The target is a phosphopantetheine-binding protein from Streptomyces, possibly a single domain of it.

Target sequence: MVAHAPTVTSEMILRLIRSQIPDIFAERPLSEDADLWQAGMDSLSSVAVVVAVEEEYDVEFPDELLTREVFSSAAAISAAVRGLVD

Starting binder sequence: QLDIDDAFRFWLELKREVKREFERDRSGGSDFKSPELRKEYRKALKKVRKAVIELLEELKEEEAQ

Here is the predicted structure of the unmutated complex.
């Protein structure tokens, strides 16, 4: 039995987003509910986040979860990832 | 500027192409029955993910100019 992976949290997702688009964190930290699109994430950087999340947690987002709404905040992303790994 | 839906569709289609290459190499017709084949798919996908990130950064630079 392999070790159980820890539950994905919004904090883990925020760290990952910071690694991909550090500029949106430059002036202040973002909360888990902060709107990432308003913070400066755009279509290109959003795919970088998608790809990084899939690699980090070994998941594949299906078509129905690749939406502006799911990627609007770290909380929404973490909830989607938890649904895929559980 | 690249539309969000087009960007997500690009990634989905690219993953499908990578998976298709590994599915063609198998008999039996179902998803990765061999742990070794699944491991090789994941290694290939990791390389594709890295390449996609680099490409997206280049496109972002062109868009900003």
């Amino acid at each position: 039995m392999v070790a159980h992976a820890p539950t994905v949290t919004s904090e883990m997702i925020l760290r990952l987003i910071r690694s991909q688009i550090p500029d949106i964190f430059a002036e202040r930290p973002l909360s888990e509910d902060a709107d990432l699109w308003q913070a400066g994430m755009d279509s290109l950087s959003s795919v970088a986040v998608v790809v990084a999340v899939e690699e980090e947690y070994d998941v594949e987002f299906p078509d129905e979860l690749l939406t502006r709404e799911v990627f609007s905040s770290a909380a929404a992303i973490s909830a989607a990832v938890r649904g895929l790994v559980d | 500027q690249l539309d969000i839906d087009d960007a997500f569709r690009f990634w989905l289609e690219l993953k499908r192409e990578v998976k298709r290459e590994f599915e063609r190499d198998r008999s039996g017709g179902s998803d990765f029955k061999s742990p070794e084949l699944r491991k090789e798919y994941r290694k290939a996908l990791k390389k594709v993910r890295k390449a996609v990130i680099e490409l997206l950064e280049e496109l972002k630079e062109e868009e900003a100019q």

The structures and outcomes described here are all computed predictions, and none has been tested by experiment.

## Position 8

Could you tell me whether the binder replacement Phe8Tyr is likely to hurt the interaction? Yes, it is predicted to hurt it badly, so the starting design remains the baseline, the best so far.

Phe8, on the binder's first helix, nestles among the target's Ser46, Val50, Leu66, Thr67 and Phe71. With tyrosine, the binder cannot be placed reliably. The added hydroxyl may lack room or a hydrogen-bond partner in this largely nonpolar pocket.

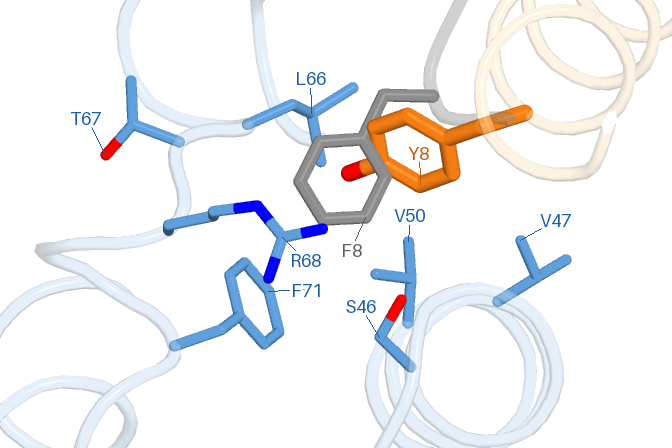
Phe8Tyr, with the old side chain gray, the new one orange, and target residues including Val50, Leu66 and Phe71 blue. Dashes in these pictures mark polar contacts in a single prediction; the text goes by what most predictions agree on, which may be fewer bonds.

## Positions 42 and 56

Would ordering Arg42Ala/Leu56Gln give me a better binder? No, it is predicted to give a much worse one.

On the second helix, Arg42 forms a salt bridge with target Asp58, and Leu56 rests against target Leu44 and Val47. The variant has no dependable bound structure. Removing the charge or putting an amide on a hydrophobic patch could each be responsible.

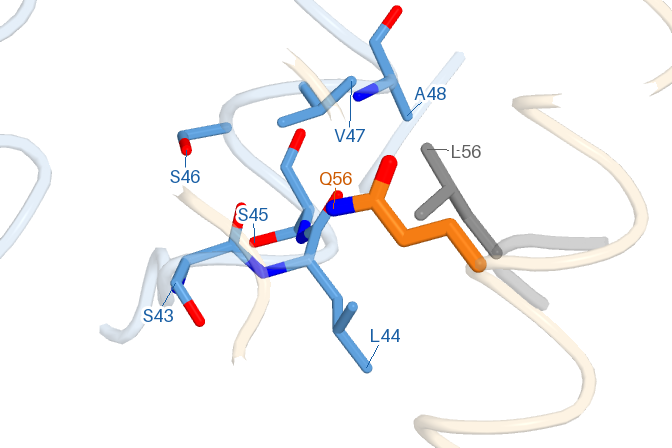
Leu56Gln overlaid on the baseline pose, near target Leu44, Val47 and Ala48.

## Positions 4 and 60

How is binding affected by Ile4Val/Lys60Arg? Positively, by prediction, and this variant becomes the baseline.

On the first helix, the smaller Val4 keeps isoleucine's contacts with target Trp37 and Ser43, gives up Arg68 and adds a backbone hydrogen bond to Ser43. On the second, Lys60 only grazes target Ile21, whereas Arg60 also brushes Gln20, Asp23 and Ser45. Binder Arg49 gains a hydrogen bond to the backbone of target Val59. The new bonds may help, but neither replacement can be credited alone.

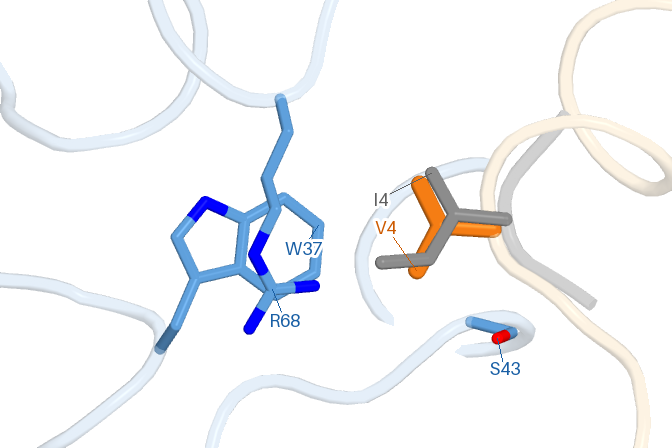
Ile4Val beside target Trp37, Ser43 and Arg68.

## Position 8 again

Does Phe8Asn damage binding to the target? It does; predicted binding suffers greatly.

The ring that meets target Val50, Leu66 and Phe71 is gone, and the binder's placement becomes uncertain. Asparagine is probably too small and polar to fill that pocket.

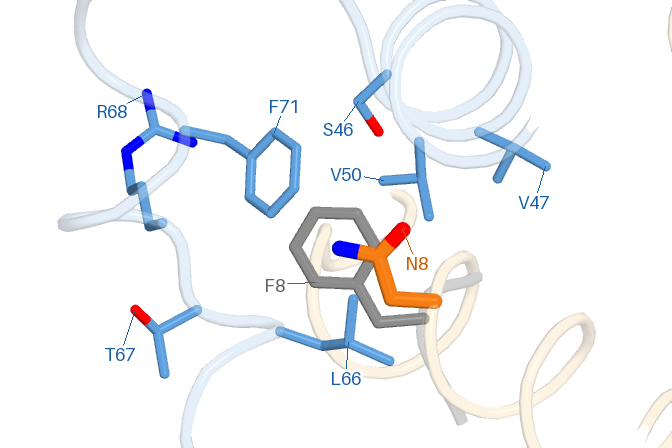
Phe8Asn among target Ser46, Val50, Leu66, Thr67 and Phe71.

## Positions 1 and 46

Could you let me know whether Gln1Tyr/Lys46His is likely to hurt the interaction? No, the predicted interaction stays about the same, and the baseline is kept.

Position 1, at the binder's tip, makes no lasting contact with either side chain. On the second helix, Lys46 forms a salt bridge with target Glu55, while His46 lies against it and offers a hydrogen bond. One polar contact seems to substitute for the other.

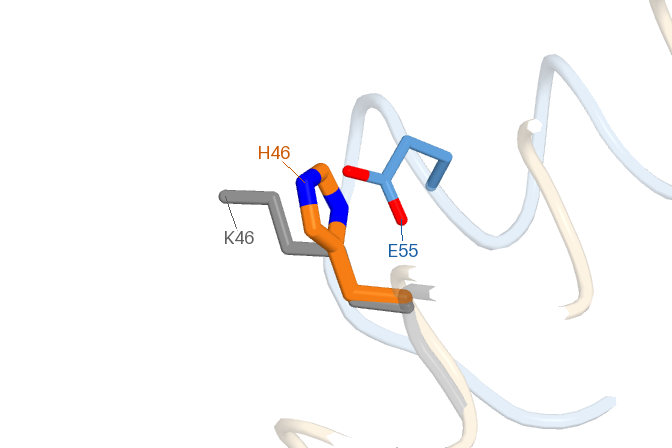
Lys46His next to target Glu55.

## Positions 8 and 49

Would Phe8Asp/Arg49Lys give me a better binder than I have now? No, a far worse one is predicted.

No trustworthy complex emerges. Aspartate would bury a charge in the pocket that holds Phe8, which is usually costly. Arg49, on the second helix, lies against target Val51, pairs with Glu54 and Glu55 and bonds to the Val59 backbone. Lysine keeps its charge but lacks its broad hydrogen-bonding group, so both replacements may contribute.

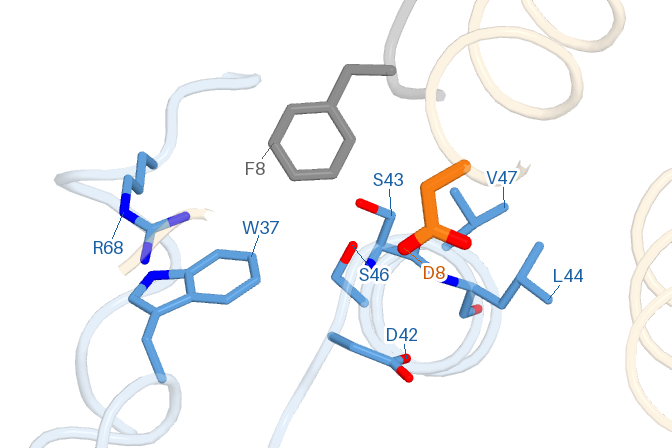
Phe8Asp overlaid on the baseline pose, with target Trp37, Ser43, Ser46 and Val47.

## Positions 1 and 42

How does Gln1Glu/Arg42Phe affect binding? Very negatively, according to the prediction.

Gln1 has no regular partner, but Arg42 pairs with target Asp58, as phenylalanine cannot. The variant finds no convincing position on the target. Both variants lacking Arg42 fare badly, which suggests the salt bridge matters, though neither isolates it.

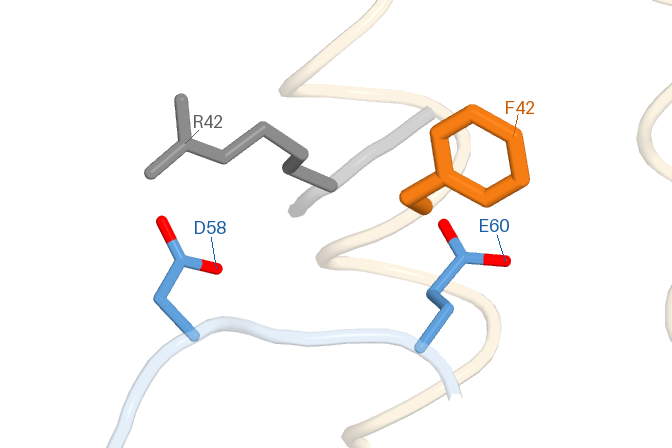
Arg42Phe overlaid on the baseline pose, near target Asp58 and Glu60.

## Position 15

Can you assess whether Lys15Met damages binding? It does; modelled binding falls sharply.

From the first helix, Lys15 makes a salt bridge with target Glu54 and a hydrogen bond to the backbone of target Phe61. Methionine has similar reach but can make neither, and the bound arrangement is left unresolved. This lone replacement points to the charged amino group as the important part.

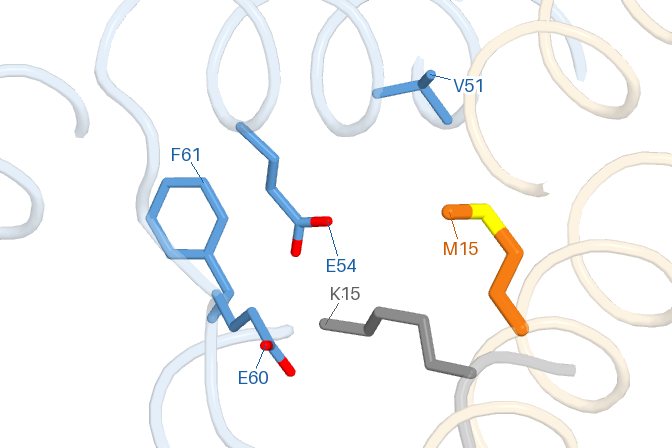
Lys15Met overlaid on the baseline pose, with target Val51, Glu54, Glu60 and Phe61.

## Positions 8 and 56

Is Phe8Arg/Leu56Phe likely to hurt the interaction? Yes, the expected harm is large.

The binder has no reliable placement. Arginine would bring a charge to the target's Val50, Leu66 and Phe71, while a rigid ring might crowd Leu44, Val47 and Ala48, where binder Leu56 sits. The earlier single replacements suggest that losing Phe8 could suffice.

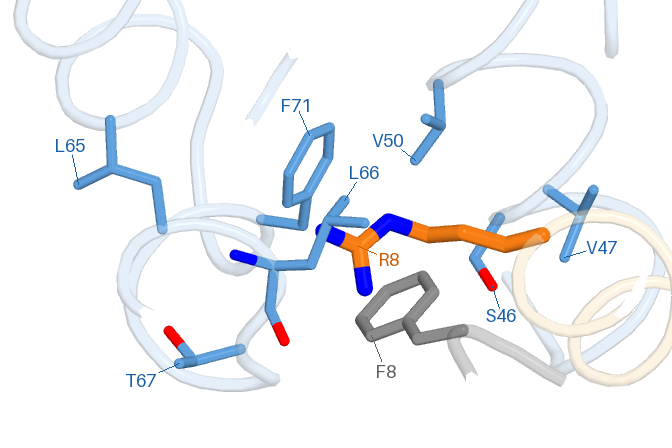
Phe8Arg overlaid on the baseline pose, among target Val50, Leu66 and Phe71.

## Position 45

Would ordering Leu45Met give me a better binder? Yes, a better one is predicted, and it becomes the baseline.

Leu45, on the second helix, lies against target Glu60, which methionine only skims. Binder Arg60 gains a hydrogen bond to the backbone of target Gln20, while binder Lys46 loses its packing against target Glu55 and binder Arg49 its bond to target Val59. These mixed changes do not clearly explain the gain.

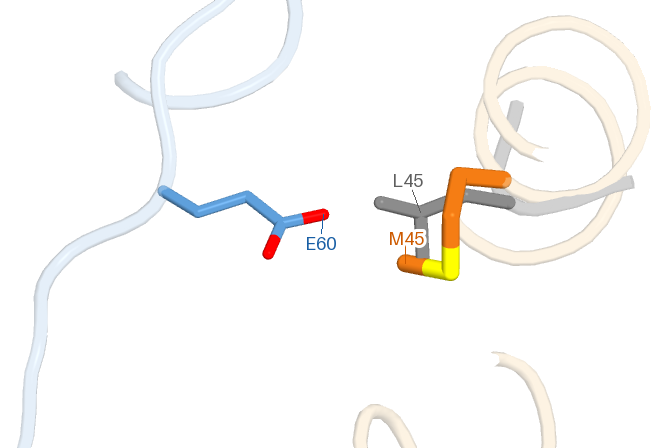
Leu45Met beside target Glu60.

## Positions 3 and 7

How is binding affected by Asp3Ser/Ala7Tyr? Negatively, in the prediction.

Position 3, in the opening loop, brushes target Ser43 either way. On the first helix, Ala7 meets only Ser43, while Tyr7 also reaches target Leu44 and Val47. However, binder Phe8 loses touch with target Phe71, and binder Arg60 loses its bond to target Gln20. The bulky ring may nudge the binder away from more useful contacts.

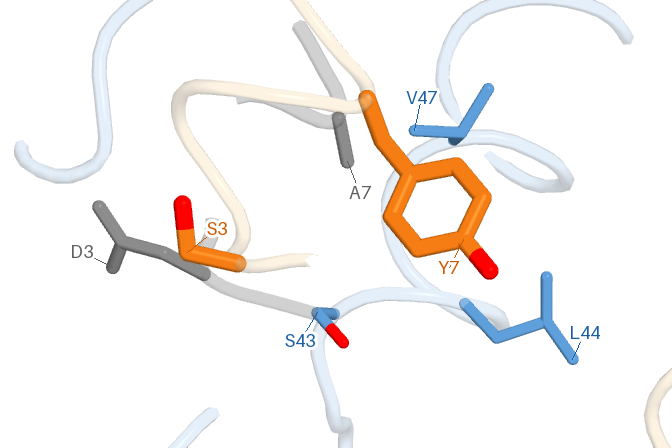
Asp3Ser/Ala7Tyr near target Ser43, Leu44 and Val47.

## Positions 53 and 56

Does Ile53Leu/Leu56Ile damage binding? It doesn't; predicted binding improves, and both replacements join the baseline.

Both sit on the second helix. Ile53 contacts target Val51 and Ala52, whereas Leu53 contacts Ala48 and Val51. Ile56 keeps leucine's target partners, Leu44, Val47 and Ala48. Moving the side-chain branches preserves size and hydrophobicity and may refine the fit, though the two effects cannot be separated.

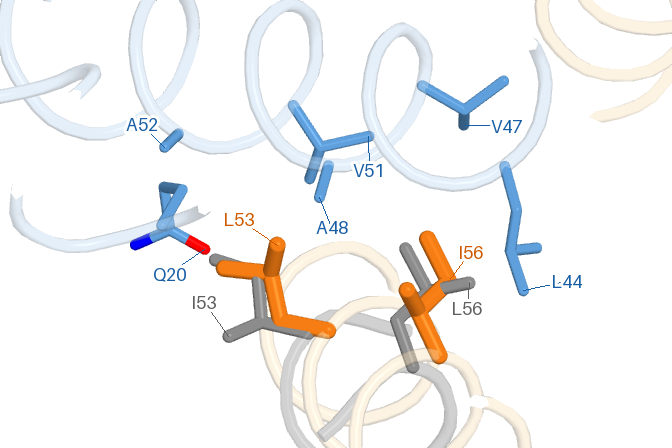
Ile53Leu/Leu56Ile against target Leu44, Val47, Ala48, Val51 and Ala52.

## Positions 11 and 15

Could you tell me whether Trp11Tyr/Lys15Met is likely to hurt the interaction? Yes, it is predicted to hurt it severely.

Trp11, on the first helix, leans on target Val51 and Glu54 and hydrogen-bonds to the latter, which also pairs with binder Lys15. The variant yields no credible complex. Since Lys15Met is already very harmful alone, this says little about tyrosine at position 11.

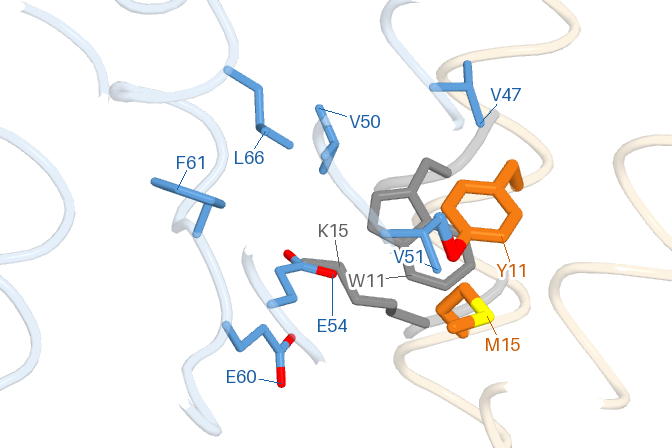
Trp11Tyr/Lys15Met with target Val50, Val51, Glu54 and Phe61.

## Position 43

Would Lys43Arg give me a better binder than I have now? No, a roughly equivalent one is predicted, so the baseline stands.

Neither side chain at this second-helix position holds a contact with the target, and both are positive, so the interface presumably feels little difference.

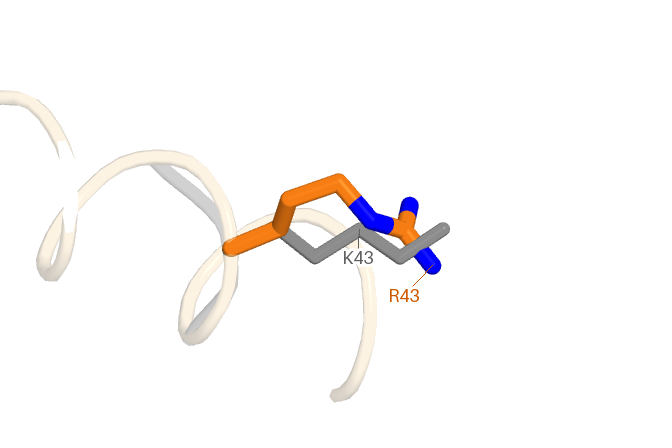
Lys43Arg, with no target residue near enough to draw.

## Positions 4 and 45

What does Val4Ala/Met45Phe do to binding? It weakens it greatly, by prediction.

Ala4 keeps the contact with target Trp37 and the backbone hydrogen bond to Ser43, but loses valine's packing against that serine. Phe45, like methionine, hardly reaches target Glu60, and binder Tyr41 stops resting against that glutamate. Looser packing at both sites may contribute, but these modest changes do not fully explain so large a drop.

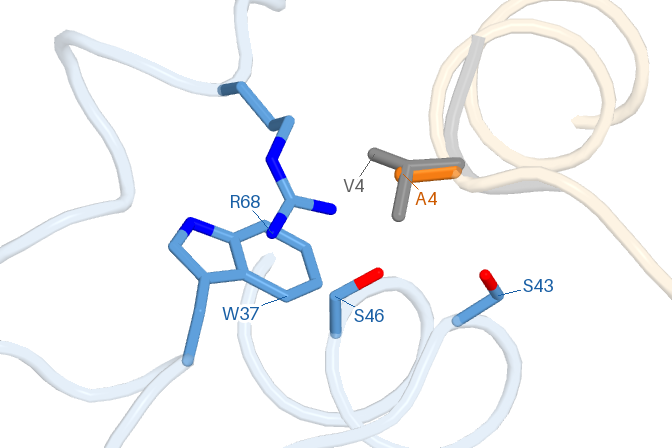
Val4Ala beside target Trp37, Ser43, Ser46 and Arg68.

## Positions 41 and 49

Can you assess whether Tyr41Lys/Arg49Val damages binding? It does; computed binding suffers heavily.

On the second helix, Tyr41 lies against target Glu60 and hydrogen-bonds to it, while Arg49 spans target Val51, Glu54 and Glu55, forming a salt bridge with the last. The variant's position is uncertain. Valine lacks arginine's reach and charge, and lysine may be a poor substitute for the ring despite its attraction to glutamate.

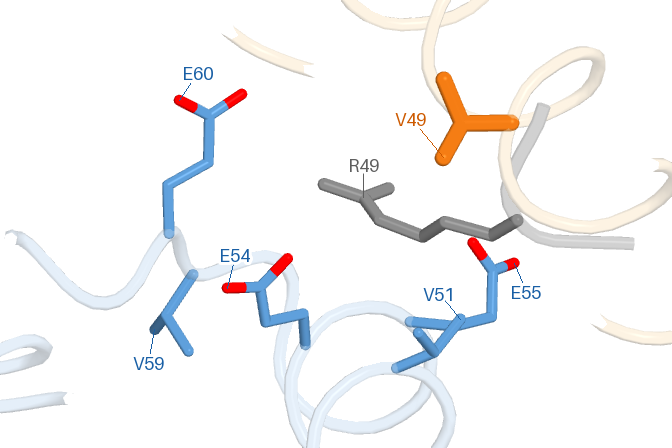
Arg49Val overlaid on the baseline pose, near target Val51, Glu54 and Glu55.

## Positions 15 and 63

Is Lys15His/Glu63Phe likely to hurt the interaction? Yes, a large loss is predicted.

Glu63, near the end of the second helix, sits close to the like-charged target Asp42, so removing it might relieve repulsion. Yet no well-defined complex results. Histidine, shorter and mostly neutral, probably cannot reproduce the bonds from Lys15 to target Glu54 and Phe61, though Phe63 may share responsibility.

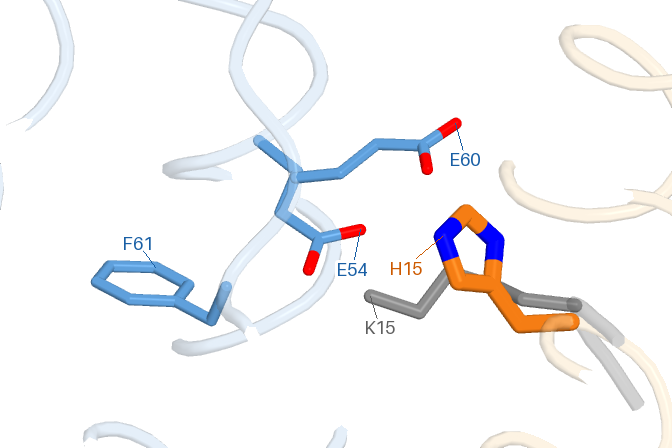
Lys15His overlaid on the baseline pose, with target Glu54, Glu60 and Phe61.

## Positions 15 and 49

Would ordering Lys15Glu/Arg49Tyr give me a better binder? No, it is expected to be far worse.

Lys15 and Arg49 pair with target Glu54 and Glu55, respectively. The variant removes both positive charges, adds a negative one and cannot be placed with confidence. Lost attraction and new repulsion at this acidic patch are the likely reasons.

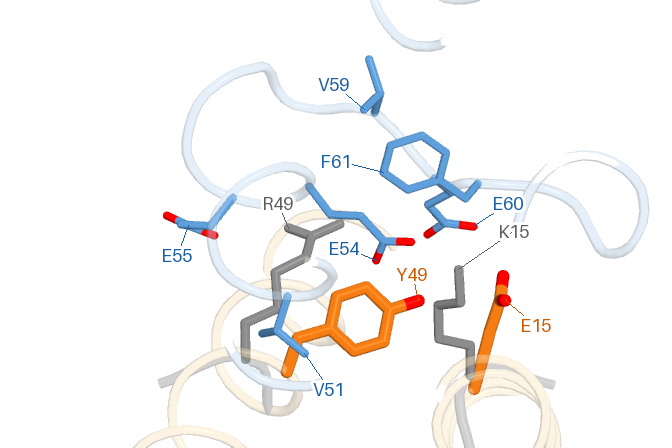
Lys15Glu/Arg49Tyr overlaid on the baseline pose, near target Glu54, Glu55, Glu60 and Phe61.

## Positions 2 and 12

How is binding affected by Leu2Ala/Leu12Glu? The predicted effect is strongly negative.

The binder again lacks a dependable position. Leu2, in the opening loop, makes a backbone hydrogen bond to target Ser43, which alanine could in principle keep. Leu12, on the first helix, rests on target Asp63 and Leu66. Glutamate there would face both a like charge and a nonpolar side chain, making it the likelier cause.

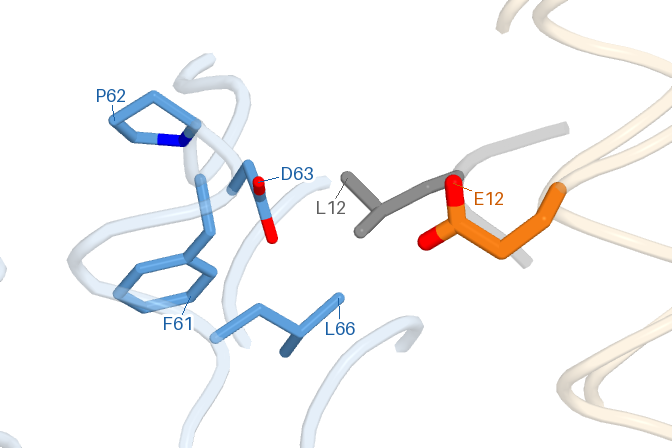
Leu12Glu overlaid on the baseline pose, beside target Phe61, Pro62, Asp63 and Leu66.

## What the predictions favor

The best design carries Ile4Val/Leu45Met/Ile53Leu/Leu56Ile/Lys60Arg and is predicted to bind far better than the start, with a confidently modelled interface.

Final binder sequence: QLDVDDAFRFWLELKREVKREFERDRSGGSDFKSPELRKEYRKAMKKVRKAVLELIEELREEEAQ

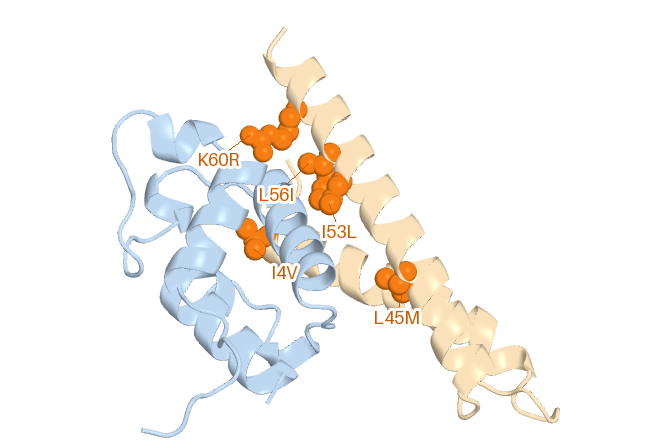
The final complex, with the target pale blue, the binder pale orange and side chains that differ from the start as orange spheres.

The predictions favor a hydrophobic center built around binder Phe8, in the target pocket lined by Val50, Leu66 and Phe71. Binder Trp11 and Leu12 flank it, though neither is tested alone. Branched nonpolar side chains, Leu53 and Ile56, suit the target's Leu44, Val47, Ala48 and Val51.

Around this center, they favor positive charges facing the target's acids: binder Lys15 at Glu54 most clearly, and probably Arg49 at Glu55 and Arg42 at Asp58, with Tyr41 hydrogen-bonding to Glu60. They also prefer binder Met45, and the pairing of binder Val4, at target Trp37 and Ser43, with binder Arg60, near target Gln20. Binder positions 1, 43 and 46 show some tolerance.

The predictions argue against polar or charged groups at binder position 8, even one hydroxyl, and against removing the positive charge at position 15. Less certainly, they discourage acids facing the target's acids, uncharged residues at 42 or 49, and extra bulk at 7.